An antibody Fv against an AlpA family regulator

A methionine, lying beside a leucine in a helix, was the most distinctive residue of a site that mixed hydrophobic side chains with arginines and glutamines. The site belonged to an AlpA family transcriptional regulator from Burkholderiales, and the binder was an antibody Fv. All structures and binding effects here were estimated by modelling, and none was tested at the bench.

Target, possibly one domain of the full protein: MATHTDTAARVDTAGIAAMLGCTRAHVTDRLTKRPDFPKPFINVSQKMRYWRLGDVQAFLQGKRGTR

Starting heavy and light chains: VH: QVQLVQSGAEVKKPGSSVKVSCKASGGTLSSPDVSWVRQAPGQGLEWMGWILIIVDKTNYAQKFQGRVIITADESSNTAYMELNSLKSEDTAVYYCAKGPLIFDSSSPGISIEVSGIWGQGTMVTVSS VL: DIVLTQTPLSLPVSLGDQASISCRSSQSVVNSNGNNYLHWYLQKPGQSPKLLIYKASNRYSGVPDRFSGSGSGTDFTLKISRVEAEDLGVYFCSQTYQGPLLTFGAGTKLELK

Predicted complex (target, then binder):
């Protein structure tokens, strides 16, 4: 399937940084290294990684391991 | 259903330090931030600083830069605010707060962090 | 820094009155998409602040419809159509336009005549 399906519903590390008001380095060096952070659905290289926006939003809202 | 429970009241001498804890129950502390706000007796609300827990990023109000340290321990679901070099004008109720993260539906890269969940407050009294 | 100026500082009312509280921002708090990053809180005596209105006009969950917010840019108003005893307390406006930096207005005390 195309690597760019749902372009409006995907986000890269720059987009995640913008969502959080932090630097891209915070995202690449800390956030994406967390074991509970969602896996990218497109992972070609460090600079071509995309996540489903809904997965990132759910993670940010605390929908990871709450009892 | 998330609740923030803070440590008990403290009486401190000028020049000392205080560390207030804020424990989340019924949910996770790290979704994704905690703010600290204080209120002197009979006065308004004063923002002290904030931690974005998931990337361990802090920001402090200029007034408190160099005196405040905000940290979080995800394993204990607890945030902390430490205020050093206490003065009598630091006498206040100290609140931790976090809010639902509200995403702007017109711009998915924008989040609005609004403090909708507050701890009960911790009175810190600084006197000789 | 953005300064928020609330008027009046004290607002005596009778139950059932309309009430109107103003918040003026020293700088615009509206972004390019038309979103106003100005919010309203109520602090009842002995309690923590509670969120009432976010983004100028949106009622938070569980807030009665007698509360309404309006305004854009620099001038904002909170209205209460019929004041009830549970509405008494201090109302604060707050901005997150400069987030993570937050500022609060000085508060407006809504109290009985």

Numbering runs sequentially along each chain, following no antibody scheme. At the start, the heavy chain made all the steady contacts. Its CDR-H1 lay along target Q61, G62 and R64, while CDR-H2 met target L20, G21, H26, R30, L31, R34 and F59. CDR-H3 reached target M19, Q57, L60 and Q61, and heavy E74, in the framework, formed a salt bridge with target R34. Each step was compared with the parent sequence, meaning the best design up to that point.

The first step, heavy G109Y/S111A in CDR-H3, was predicted to bind much more tightly. The glycine had only grazed target M19, whereas the tyrosine rested against target L53 and hydrogen-bonded to the backbone of target R10. The alanine brushed target M19, where the serine had made no lasting contact, and heavy L101 gained a backbone hydrogen bond to target Q61. Tyrosine offers both a nonpolar ring and a polar tip, which probably suited this spot, but neither edit was tried alone. Both were carried forward.

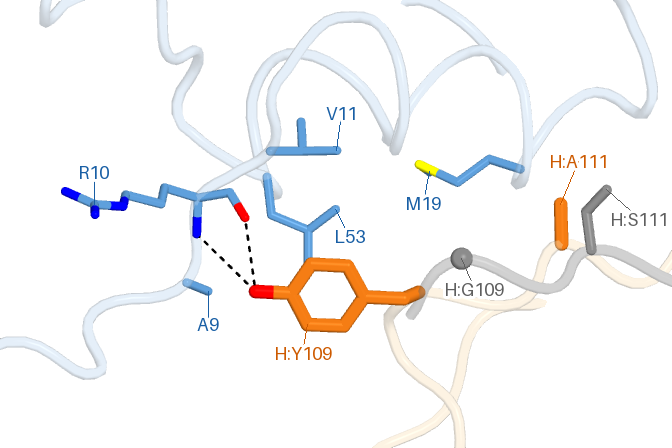
Heavy G109Y/S111A near target R10, M19 and L53, with old side chains in gray, new ones in orange and target residues in blue. Throughout, dashed lines are the polar contacts of just the one model drawn; only those that persist from model to model count as bonds in the text.

With heavy S106G, also in CDR-H3, the modelled interface deteriorated. Neither residue held on to the target, so contacts did not explain the result. Glycine allows more backbone conformations and may have loosened the loop. The serine stayed.

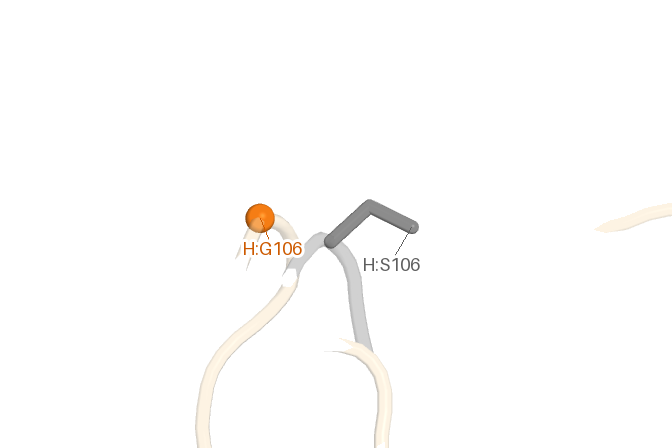
Heavy S106G, with no target residue close enough to be drawn.

Heavy K57F, in CDR-H2, was predicted to bind more weakly. The lysine had lain against target C22 and H26 and hydrogen-bonded to the backbone of target G21. Phenylalanine kept the packing but had no donor for that bond, which may account for the loss. The edit was dropped.

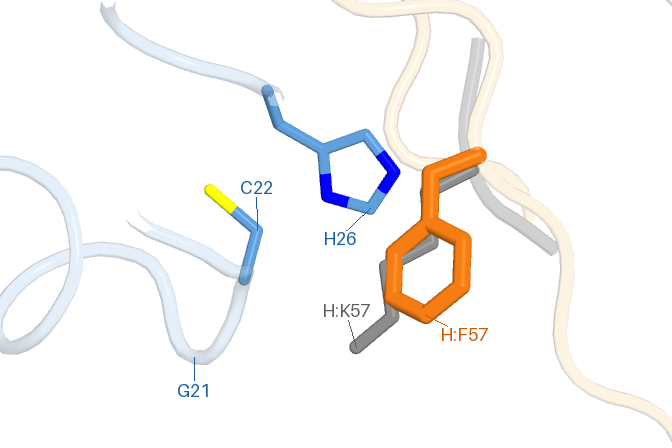
Heavy K57F beside target G21, C22 and H26.

The next step, heavy L52W in CDR-H2, also gave a design predicted to bind more weakly. Leucine had touched target L20 and C22, but tryptophan reached only L20. Heavy V55 lost its contact with target H26 and its backbone bond to target R30, and heavy S30 lost its backbone bond to target R64. New contacts from CDR-H1 to target L60 and G62 did not compensate. The large ring seemed to have shifted the loops, and leucine was retained.

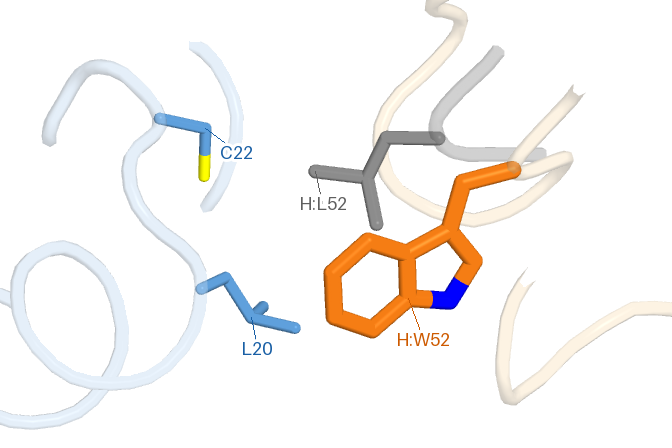
Heavy L52W with target L20 and C22.

Heavy P32F/V55F, spanning CDR-H1 and CDR-H2, made the modelled interface deteriorate sharply. In the parent sequence, the proline had skimmed target L60, while the valine nestled against target H26, R30 and L31 and bonded to R30 through its backbone. The variant could not be placed reliably, so its contacts were unknown. Either ring might have crowded the interface, and both edits were discarded.

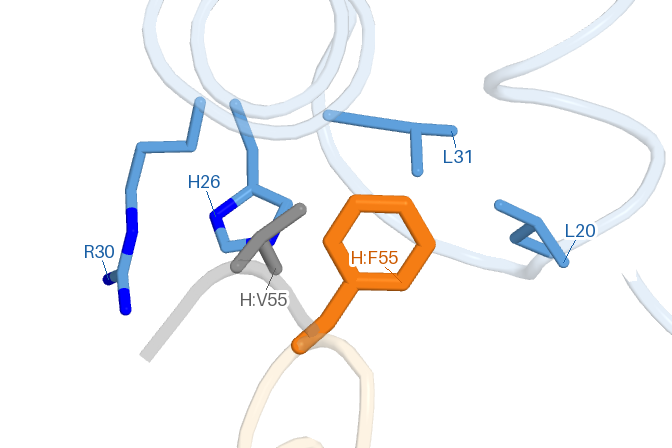
Heavy V55F near target L20, H26, R30 and L31.

Predicted binding was far weaker with heavy P108F/Y109W in CDR-H3. The proline had contacted target L53 and made a backbone hydrogen bond to target Q57, next to the tyrosine that engaged target R10 and L53. No dependable arrangement of the complex emerged. The pair removed a backbone constraint and a hydroxyl while adding bulk, and any of these could have mattered. Neither edit was kept.

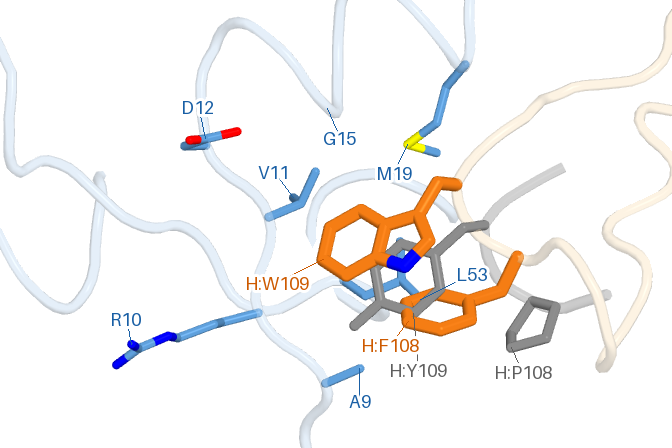
Heavy P108F/Y109W near target R10, V11, M19 and L53.

Heavy D56E lengthened a CDR-H2 side chain by one carbon and was predicted to bind much more weakly. The aspartate had hydrogen-bonded to target R30 through its own backbone. Glutamate formed a salt bridge with that arginine instead, and heavy L52 slipped off target C22. An exposed salt bridge competes with water, so it may have been a poor exchange for a backbone bond that positioned the loop. Aspartate remained.

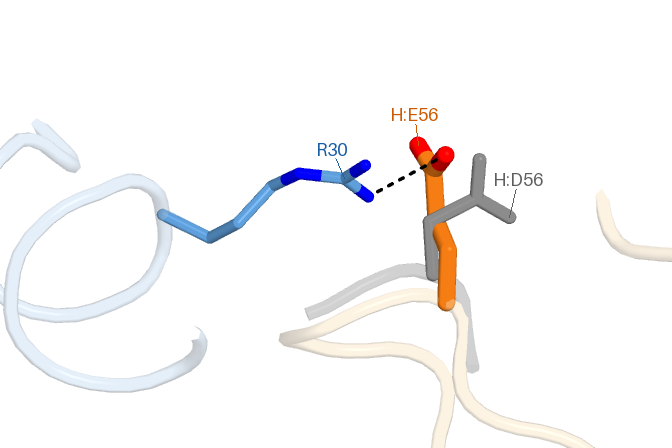
Heavy D56E beside target R30.

After heavy V34L, in CDR-H1, the modelled interface deteriorated greatly. Neither side chain made a steady contact with the target, leaving no direct explanation. This position usually points into the antibody domain, where a larger residue could have disturbed the support for the loops. The edit was set aside.

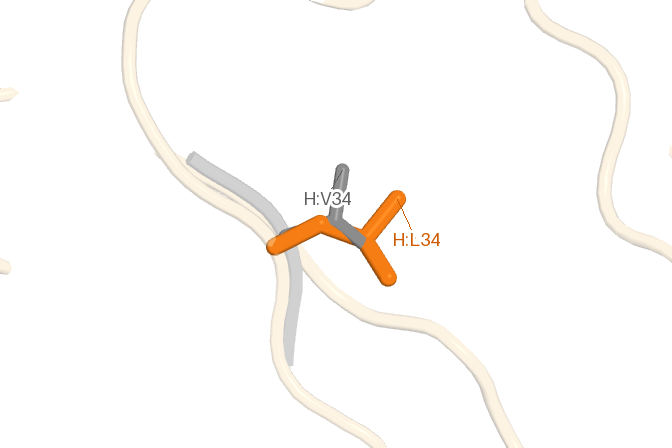
Heavy V34L, with no target residue near enough to appear.

The following step, heavy I54M in CDR-H2, was predicted to bind far more weakly. Isoleucine had fitted among target L20, L31, R34 and F59, and methionine kept all of these except L20. Heavy P32 picked up that leucine, but heavy V55 left target L31, heavy T28 left target G62, and heavy S30 lost its backbone bond to target R64. Both side chains are hydrophobic, so the compact, branched shape of isoleucine probably mattered. It stayed in place.

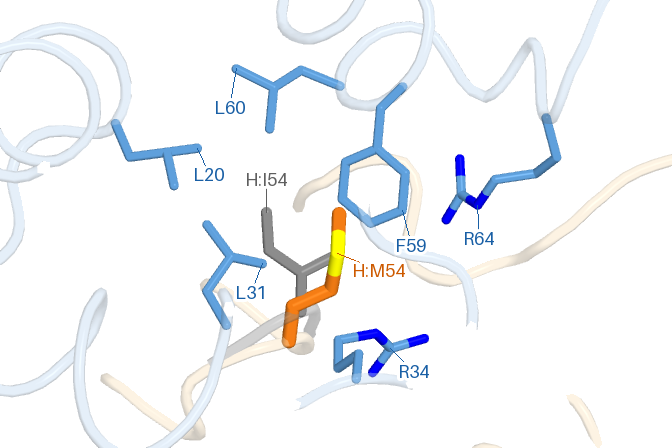
Heavy I54M among target L20, L31, R34 and F59.

With heavy E113H, in CDR-H3, the design was predicted to bind more tightly. Glutamate had found no regular partner on the target, whereas histidine hydrogen-bonded to the backbone of target M19. Heavy A111 now settled against the same methionine, and heavy P32 against target L20. Histidine can donate a hydrogen bond to a backbone carbonyl, which a charged glutamate cannot, and this may have drawn the neighbouring surfaces together. The edit joined the parent sequence.

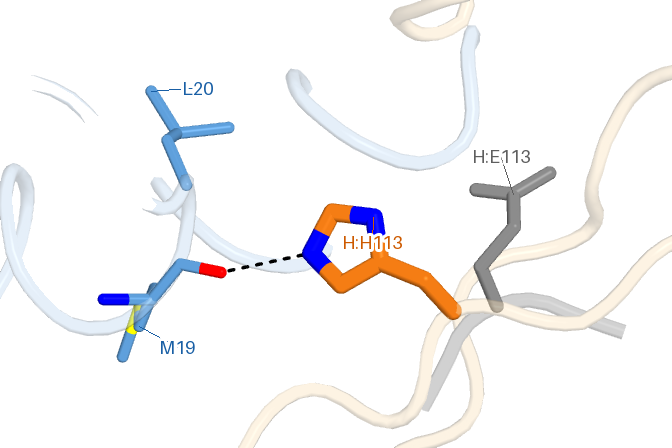
Heavy E113H beside target M19 and L20.

Heavy V55Y/S106D, in CDR-H2 and CDR-H3, caused the modelled interface to deteriorate markedly. Tyrosine kept target H26, reached target C22 and bonded to the backbone of target G21, but gave up the valine's hold on target R30 and L31. Heavy 106 still had no steady partner. CDR-H1 shifted toward target F59 and L60, losing contact with target L20 and Q61 and a backbone bond to target R64. The tyrosine may have been too large for the valine's niche, though the aspartate could also have contributed. Both were rejected.

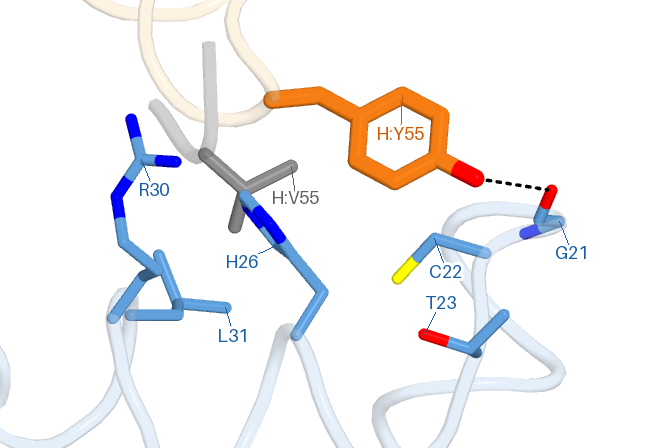
Heavy V55Y near target G21, C22, H26, R30 and L31.

On its own, heavy V55Q was predicted to bind more weakly. Glutamine touched target L20 and hydrogen-bonded to its backbone, abandoning target H26, R30 and L31. CDR-H1 moved much as it had in the previous step. The new polar bond apparently could not replace the close fit of a small hydrophobic side chain, and valine was kept.

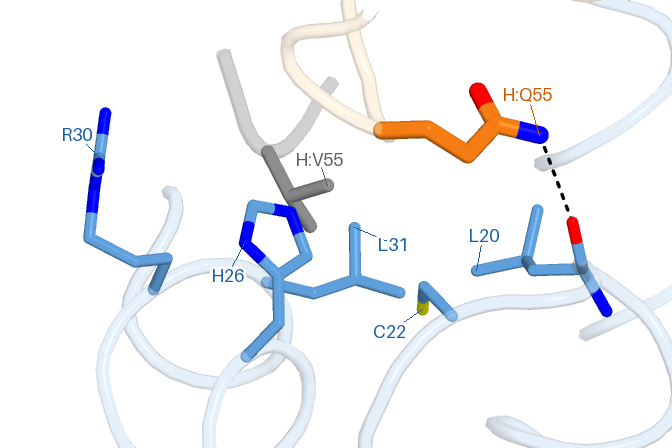
Heavy V55Q with target L20, H26, R30 and L31.

Heavy L52Y/L101Y, in CDR-H2 and CDR-H3, led to much weaker predicted binding. Heavy L52 had lain against target L20 and C22, and heavy L101 against target L60, with a backbone bond to target Q61. The position of the variant on the target was too uncertain to interpret. Crowding at heavy 52 would agree with the tryptophan result, but the effects of the two tyrosines could not be separated. Neither went forward.

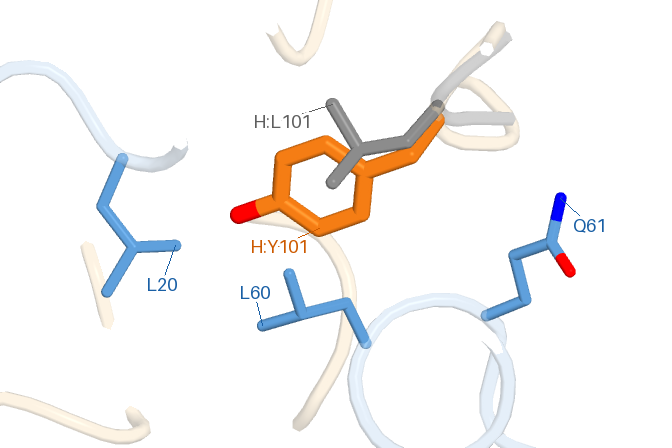
Heavy L101Y near target L20, L60 and Q61.

The modelled interface deteriorated severely with heavy I54Y/F103Y, again in CDR-H2 and CDR-H3. Heavy Y54 kept target L31, R34 and F59, added target L60 and a bond to the F59 backbone, and lost target L20, as methionine had. Heavy Y103 kept the phenylalanine's contacts with target M19 and Q57 but not Q61. Backbone bonds appeared at target M19 and Q61, while heavy S30 let go of target R64 and heavy D56 of target R30. The larger side chains may have displaced the binder from those arginines. The parent sequence stood.

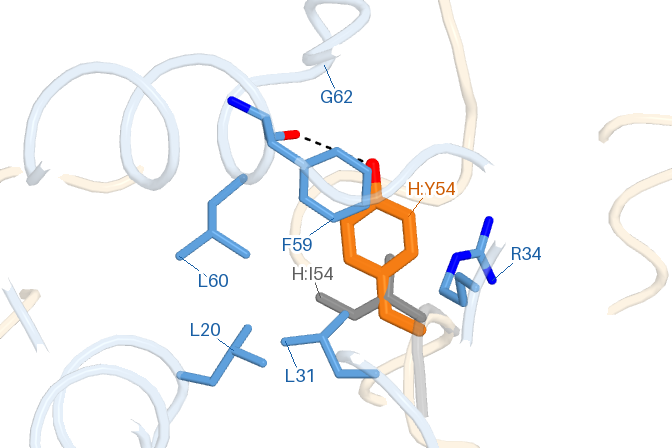
Heavy I54Y among target L20, L31, R34, F59 and L60.

Heavy V55E, in CDR-H2, was predicted to bind far more weakly. It yielded no trustworthy placement to compare with the valine's contacts at target H26, R30 and L31. A nearby arginine might seem to invite an acid, but this niche was partly hydrophobic, and burying a charge is costly. Like the other replacements here, glutamate was also longer than valine. It was not adopted.

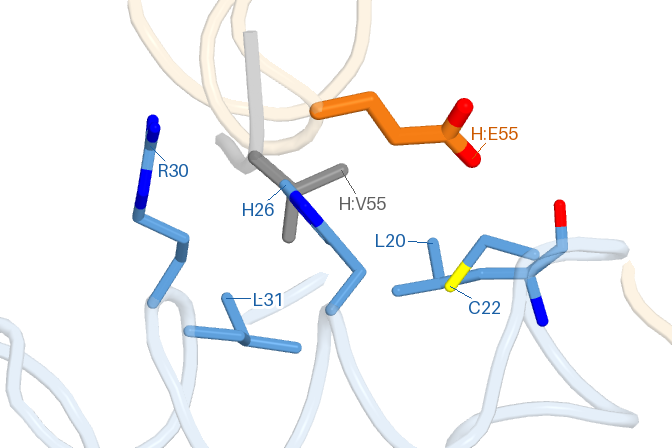
Heavy V55E near target H26, R30 and L31.

Heavy L101T, in CDR-H3, left predicted binding about the same. Threonine kept the backbone bond to target Q61 but lost the leucine's contact with target L60. Heavy P32 moved from target L20 to L60, perhaps filling the gap, and heavy A111 lost its grip on target M19. The leucine side chain therefore seemed dispensable, but with no clear gain from threonine it was retained.

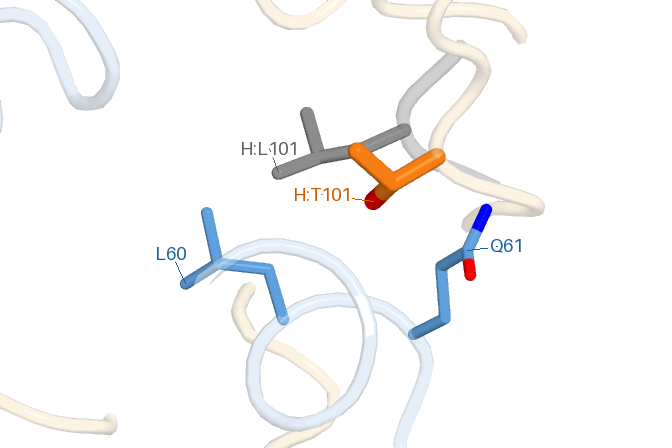
Heavy L101T beside target L60 and Q61.

With heavy F103H/P108D in CDR-H3, the modelled interface deteriorated steeply. The phenylalanine had spanned target M19, Q57 and Q61, and the proline's backbone had bonded to target Q57. Modelling gave no credible complex for the variant. Reduced hydrophobic surface, a freer loop or the added charge could each have been responsible, and both edits were dropped.

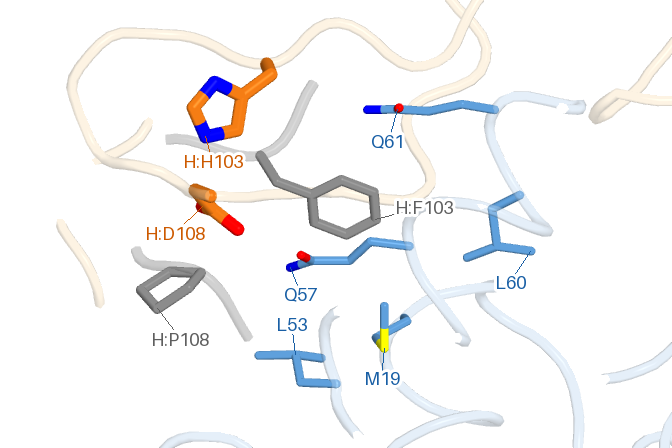
Heavy F103H/P108D near target M19, L53, Q57 and Q61.

Heavy F103Q alone was predicted to bind much more weakly. Glutamine kept only target Q57, losing M19 and Q61. The bond from heavy H113 to the target M19 backbone also disappeared, as did a bond from heavy S30 to target R64 and the contact of heavy P32 with target L20. A flat, nonpolar ring probably steadied this whole region, consistent with the results for the pairs containing tyrosine or histidine here. Phenylalanine stayed.

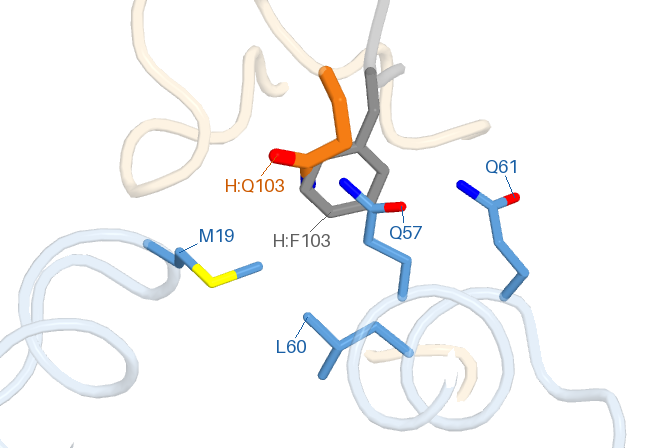
Heavy F103Q with target M19, Q57, L60 and Q61.

The best design overall carried heavy G109Y/S111A/E113H, with the light chain unchanged. It was predicted to bind much more tightly than the starting design, although its modelled interface was only moderately certain.

Final heavy and light chains: VH: QVQLVQSGAEVKKPGSSVKVSCKASGGTLSSPDVSWVRQAPGQGLEWMGWILIIVDKTNYAQKFQGRVIITADESSNTAYMELNSLKSEDTAVYYCAKGPLIFDSSSPYIAIHVSGIWGQGTMVTVSS VL: DIVLTQTPLSLPVSLGDQASISCRSSQSVVNSNGNNYLHWYLQKPGQSPKLLIYKASNRYSGVPDRFSGSGSGTDFTLKISRVEAEDLGVYFCSQTYQGPLLTFGAGTKLELK

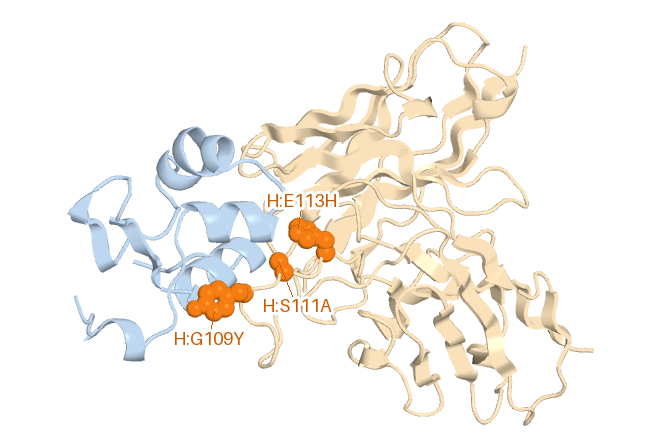
The whole final complex, with the target in pale blue, the binder in pale orange and side chains that differ from the start as orange spheres.

For this target, the predictions favored compact hydrophobic side chains in CDR-H2: heavy L52 against target L20 and C22, heavy I54 among target L20, L31, R34 and F59, and heavy V55 against target H26, R30 and L31. Beside them, aspartate was preferred to glutamate at heavy 56, and lysine to phenylalanine at heavy 57. The bonds from heavy S30 to target R64 and from the CDR-H2 backbone to target R30 appeared worth preserving, since weaker designs often lost them.

In CDR-H3, the predictions favored phenylalanine at heavy 103 over target M19, Q57 and Q61, and histidine at heavy 113 as a donor to the target M19 backbone. They also favored tyrosine at heavy 109, reaching target R10 and L53, in combination with alanine at heavy 111. Heavy 101 accepted either leucine or threonine.

The predictions argued against larger side chains at heavy 52, longer or polar ones at heavy 54 and 55, and polar ones at heavy 103. Heavy V34 and S106 were best left alone despite lacking steady target contacts, as perhaps were heavy P32 and P108, which were changed only in pairs. New bonds helped the modelled interface when they added to the existing fit, and did not when they displaced it.